Researcher: The target is the CbiX3 protein of Candidatus Methanoplasma termitum, possibly a single domain of it.

Target sequence: MKKGIMIIGHGSRYNYNKWVMEEQKKRLEGKGFRNVYIGFNETTYPLVEDVLEDMVKDGIDHVVAIPFFIACGLHIMRDIPEKLGMPHGANKASVKKKGKNIFIELW

Starting minibinder: MTEKEKEILKELFRLMKKADDLLIELISQAMNNPDYRDKLVELQKDIYRKVADADYEEAVKLYKETIKEFEKLKAQ

Predicted complex (target, then binder):
Amino acid sequence: MKKGIMIIGHGSRYNYNKWVMEEQKKRLEGKGFRNVYIGFNETTYPLVEDVLEDMVKDGIDHVVAIPFFIACGLHIMRDIPEKLGMPHGANKASVKKKGKNIFIELW
Amino acid sequence: MTEKEKEILKELFRLMKKADDLLIELISQAMNNPDYRDKLVELQKDIYRKVADADYEEAVKLYKETIKEFEKLKAQ
Repeated sequence: MKKGIMIIGHGSRYNYNKWVMEEQKKRLEGKGFRNVYIGFNETTYPLVEDVLEDMVKDGIDHVVAIPFFIACGLHIMRDIPEKLGMPHGANKASVKKKGKNIFIELW
Repeated sequence: MTEKEKEILKELFRLMKKADDLLIELISQAMNNPDYRDKLVELQKDIYRKVADADYEEAVKLYKETIKEFEKLKAQ
């Protein structure tokens, strides 16, 4: 089992700077986490659905997806489960992605 | 936008950044402790549910409360 963290920013004009999310990734890496990825809900690349594909390609089979508060809005809570292939309202699911079974936790 | 509204939005953004700073510190413990993780996840769900219908002044209050809860969890 290979665990990865996806930190999720909201792509809005208050969160347009990838630099802020890169700083959060560096802080997690400084705490010893490996396999830390950055995805955005909308507007800003890379998008969470594309990042999930990259994580699977890298051999990740346990995804911990963590939305960060940098952006306001309903969009993170409403859109993120669907983009990850999860049932609406679920915070844990096993999903099939690119022929692989992966476990996703949405924190 | 009025100057009052601009100041409220600045405060809201500051609180959101502070909450994210605390979240970074909580993640390590939450990965290794299921009870700690469950508490963090419930706090996250609670704030996102409540803020969805809040105006900016209410959101400021909600994030201040969440920061207090994150600080309590960190101190455990």

Modeller: All structures and binding effects here are model predictions, so experiments might show something different.

Researcher: The first round changes the binder by E25D, E42N, Q44V and Y63F. What happens?

Modeller: The set is predicted to weaken binding, so the starting design remains the parent. D25 forms a salt bridge with target K31, V44 keeps glutamine's contact with target W107, and F63 adds target L74 to F69. Position 42 has no lasting contact either way. None of this explains the loss.

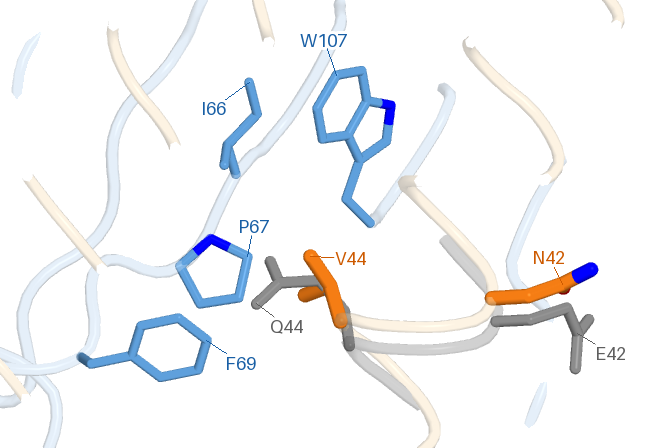
Q44V and E42N with target I66, P67, F69 and W107, with old side chains gray, new ones orange and target residues blue. The close-ups each come from a single predicted structure, whose polar contacts are dashed; the text counts only contacts that most of the models share.

Researcher: What about F13L with Q44L?

Modeller: Predicted affinity hardly moves, and the parent stays. Either residue at 13 only grazes target I70. L44 reaches target F69 as well as W107, but binder I27 loses W107, perhaps an even trade.

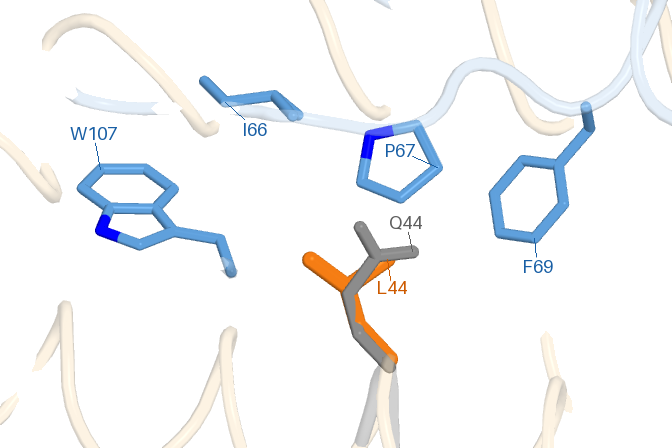
Q44L with target I66, P67, F69 and W107.

Researcher: And I24S alone?

Modeller: It is expected to reduce affinity sharply and is dropped. In the binder's first helix, I24 nestles among target Q24, R27, L28, K31 and F68. With serine, the complex cannot be placed reliably. A small polar group probably leaves that largely greasy patch uncovered.

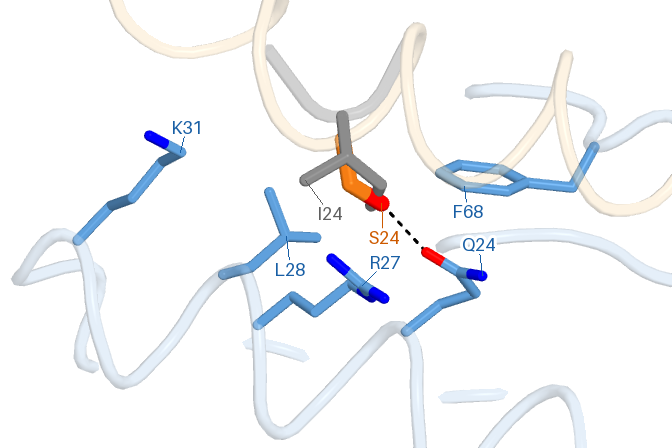
I24S with target Q24, R27, L28, K31 and F68.

Researcher: How does Y48E fare?

Modeller: This change is predicted to weaken binding, so it is discarded. From the second helix, Y48 lies against target P67, F69 and M77 and hydrogen-bonds to the F68 backbone. Glutamate keeps only M77, and binder I27 loses target W107. A negative charge may suit these nonpolar surroundings poorly.

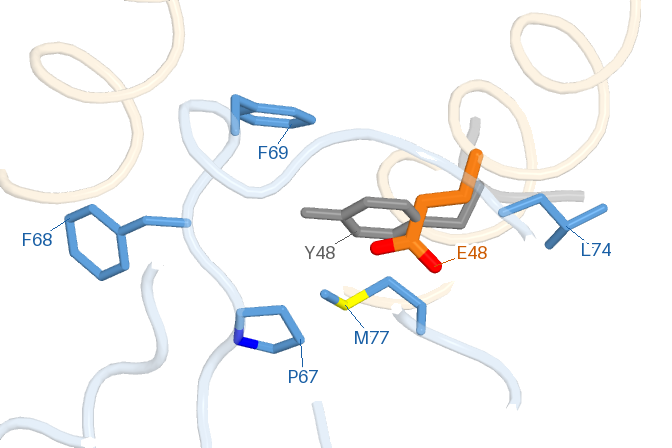
Y48E with target P67, F68, F69, L74 and M77.

Researcher: What if Y48S comes with D21N?

Modeller: Binding is predicted to stay about level, and the parent is retained. S48 merely brushes target M77, while N21 replaces a salt bridge to target R27 with a hydrogen bond and packing. Either losing the ring costs little, making charge glutamate's likelier problem, or D21N compensates.

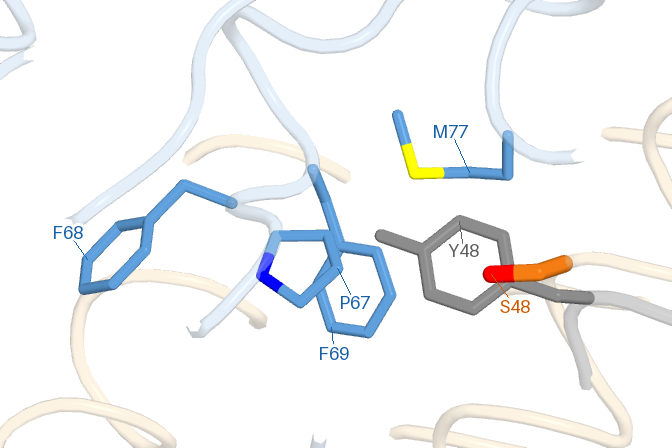
Y48S with target P67, F68, F69 and M77.

Researcher: What does M16Q do?

Modeller: It is predicted to strengthen binding and becomes the parent. Methionine in the first helix touches target F69 and I70. Glutamine keeps only F69, while binder F13 gains target Y16. A polar tip may suit the edge of this loop, though the contacts give no clear reason.

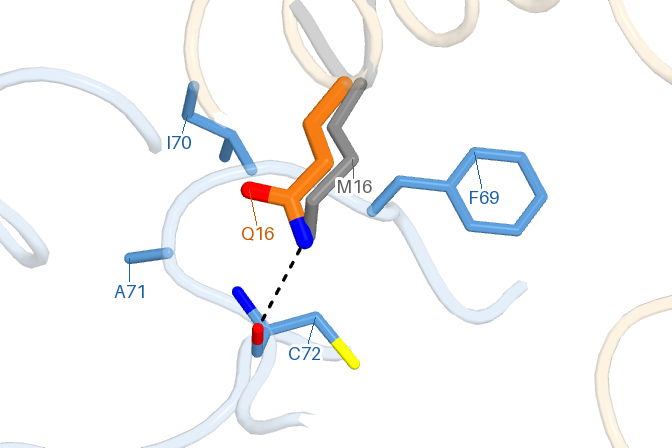
M16Q with target F69, I70, A71 and C72.

Researcher: Next come F13Y, L23I, E25L and R37V.

Modeller: Together they are expected to reduce affinity greatly, and none is kept. In the parent, F13 meets target Y16 and I70, L23 meets I66 and F68, E25 pairs with K31, and R37 rests against W107. Leucine cannot make that salt bridge, but the variant has no trustworthy placement and the blame cannot be divided.

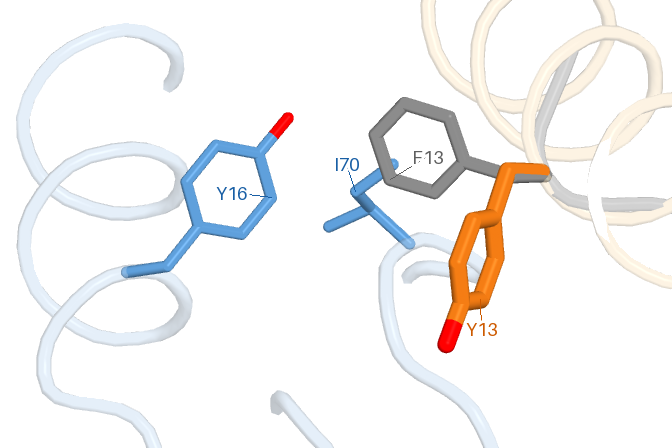
F13Y with target Y16 and I70, the variant overlaid on the parent's pose.

Researcher: Does V51I make a difference?

Modeller: Affinity is expected to be much the same, so valine stays. This second-helix position switches from target I76 to L74, apparently exchanging one hydrophobic contact for a comparable one.

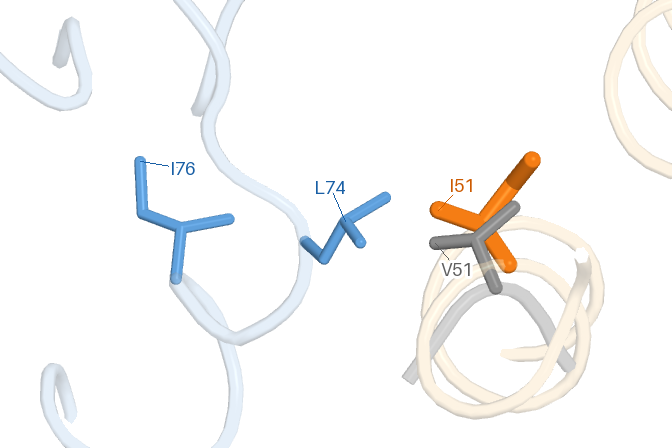
V51I with target L74 and I76.

Researcher: How about D20N and Y48H?

Modeller: The pair is predicted to strengthen binding, giving a new parent. N20 keeps target F68 and F69 and the hydrogen bond to the F69 backbone, but gives up I70. Tyrosine 48 touches target P67 and I76 in the outgoing parent, and histidine adds F69 and M77. Removing a charge beside aromatic rings could help, as could the smaller ring's fit, but their effects aren't separated.

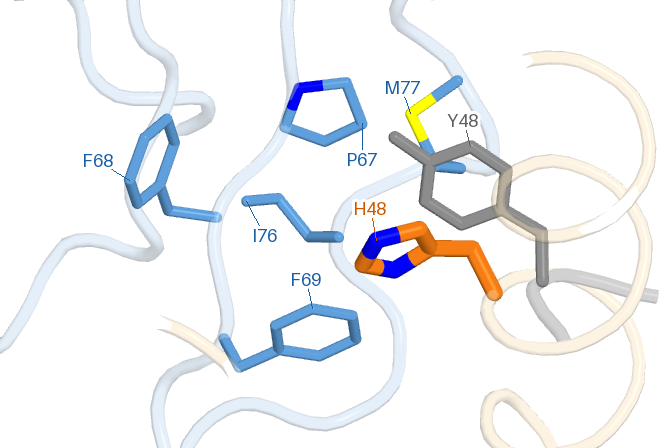
Y48H with target P67, F68, F69, I76 and M77.

Researcher: And R37M with H48F?

Modeller: Weaker binding is predicted, and the parent holds. M37 still meets target W107, and F48 adds target F68 to histidine's contacts. However, binder Q44 loses its packing and backbone hydrogen bond with W107, and binder V41 loses target N91. The second helix may sit less well, through either change.

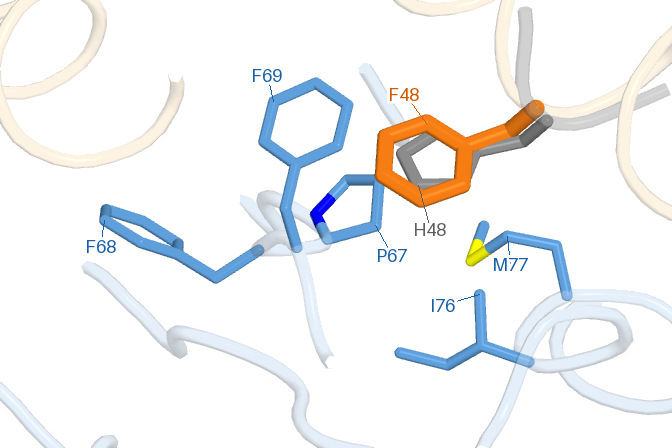
H48F with target P67, F68, F69, I76 and M77.

Researcher: What do E25D and Y63F do as a pair?

Modeller: They leave predicted binding essentially unchanged and aren't adopted. D25 preserves the salt bridge to target K31, and F63, in the third helix, still lies against target F69. The tyrosine hydroxyl seems dispensable. That hints at Q44V or E42N in the first round, although the parent differs.

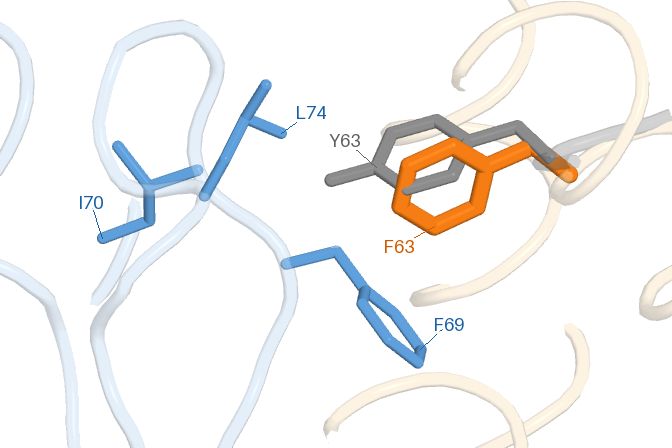
Y63F with target F69, I70 and L74.

Researcher: What follows from F13K and N20H?

Modeller: No real shift in affinity is expected, so the parent continues. Phenylalanine contacts target Y16 and A71, whereas K13 only skims Y16. H20 trades packing against target F69 for Q24 but keeps the F69 backbone hydrogen bond, which may matter more than the side chain supplying it.

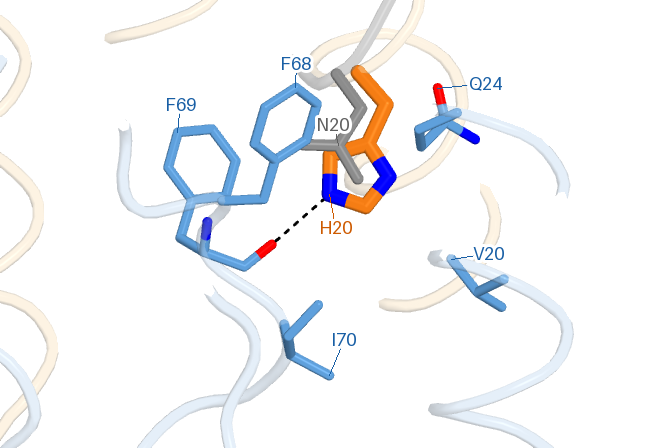
N20H with target V20, Q24, F68, F69 and I70.

Researcher: Now take D21N, I24V, R37K and Q44I.

Modeller: This combination is expected to enhance affinity and becomes the parent. N21 exchanges its salt bridge with target R27 for hydrogen bonds to target Q24 and R27, and binder E25 now pairs with R27. V24 covers isoleucine's patch plus target Q24. K37 stays against target W107 and adds a salt bridge to E105. I44 replaces backbone hydrogen bonds to target P67 and W107 with nonpolar contact against both. Any of these could contribute.

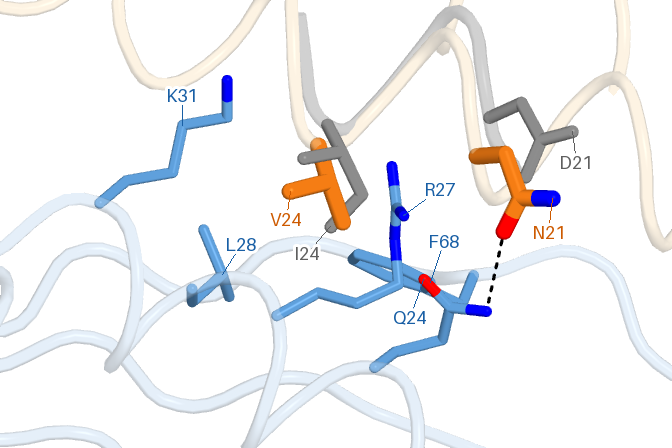
I24V and D21N with target Q24, R27, L28, K31 and F68.

Researcher: What about L23M, E25Q, M31D and V41T?

Modeller: They are predicted to weaken binding severely and are rejected. The parent's L23 touches target F68 and F69, E25 pairs with R27 and K31, and V41 meets W107. Binder M31 sits among target I5, F33, V64 and W107. Putting aspartate in that hydrophobic cluster is a plausible culprit, but no change is isolated and the variant's position is too uncertain to read.

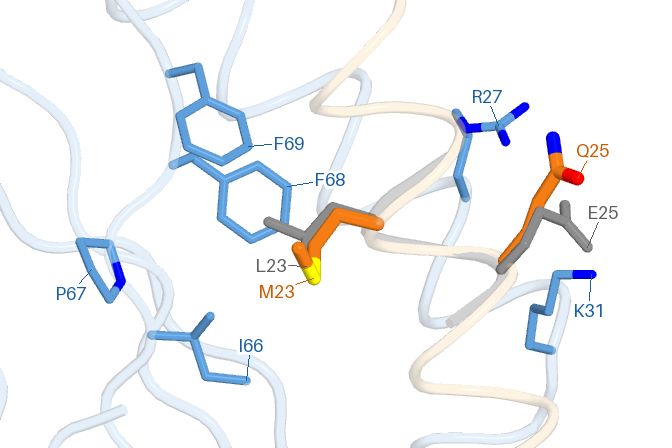
L23M and E25Q with target R27, K31, F68 and F69, the variant overlaid on the parent's pose.

Researcher: And Q16M, E25R, K45R and Y63E?

Modeller: A large reduction in affinity is expected, so the parent stands. M16 loses glutamine's contacts with target F69 and I70 and its hydrogen bond to the A71 backbone. R25 forfeits the salt bridges to target R27 and K31, whose charge it now shares. E63 loses target F69. R45 keeps hydrogen bonds to the target L106 and W107 backbone but loses the one to N91, along with packing against W107. These losses probably add up.

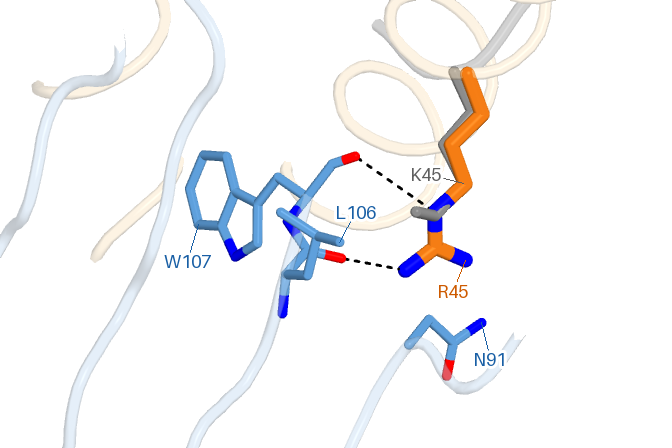
K45R with target N91, L106 and W107.

Researcher: What does E25D do by itself?

Modeller: Predicted binding holds steady, and glutamate is retained. Aspartate makes the same salt bridges to target R27 and K31, suggesting that either acid has enough reach.

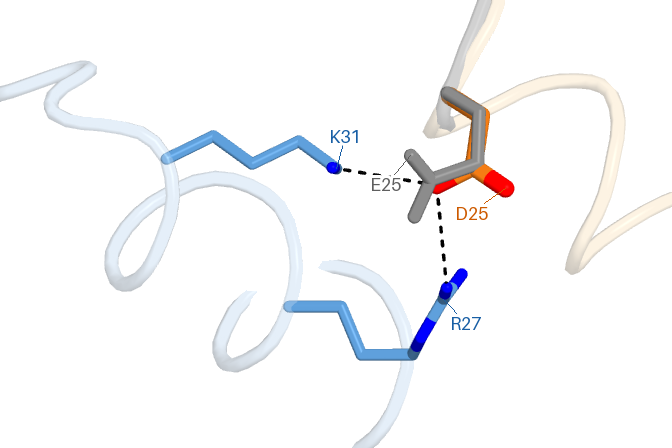
E25D with target R27 and K31.

Researcher: Which design comes out best overall?

Modeller: The current parent, carrying M16Q, D20N, D21N, I24V, R37K, Q44I and Y48H. It is predicted to bind far more strongly than the start, with a confidently modelled interface.

Final sequence: MTEKEKEILKELFRLQKKANNLLVELISQAMNNPDYKDKLVELIKDIHRKVADADYEEAVKLYKETIKEFEKLKAQ

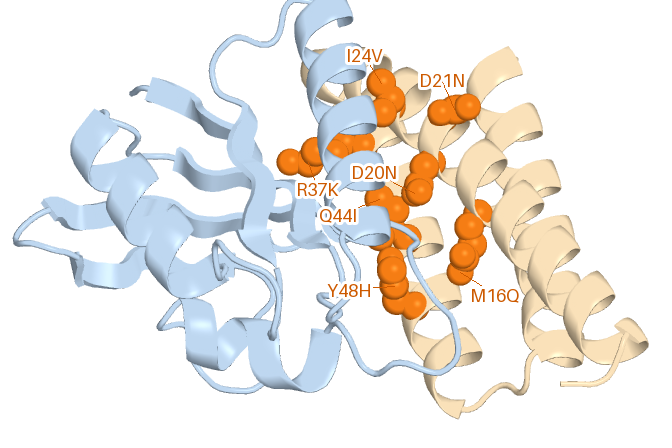
The whole final complex, with the target pale blue, the binder pale orange and side chains that differ from the start as orange spheres.

Researcher: So what does this target want from a binder?

Modeller: The predictions favor hydrophobic cover with polar partners around it. Binder position 24 wants a nonpolar side chain, isoleucine or valine, against target L28 and F68. Binder L23, I27 and M31 extend that cover across target F69, F33 and W107, while L40, V41 and I44 also surround W107. An aromatic residue at binder 63 rests against target F69.

Around this core, the favored design has glutamine at 16 and a hydrogen-bonding residue at 20 for the target's F69 to A71 loop, and histidine at 48 beside target P67. Asparagine at 21 and an acid at 25 face target R27, with the acid also reaching K31. Lysines at 37 and 45 meet target E105 and N91. Apart from Q16, these residues are supported by contacts and combined changes rather than individual gains.

The clearest things to avoid are serine at binder 24 and glutamate at 48. Acids at 31 or 63, and losing the acid at 25, are also suspect, though each appears only alongside other changes.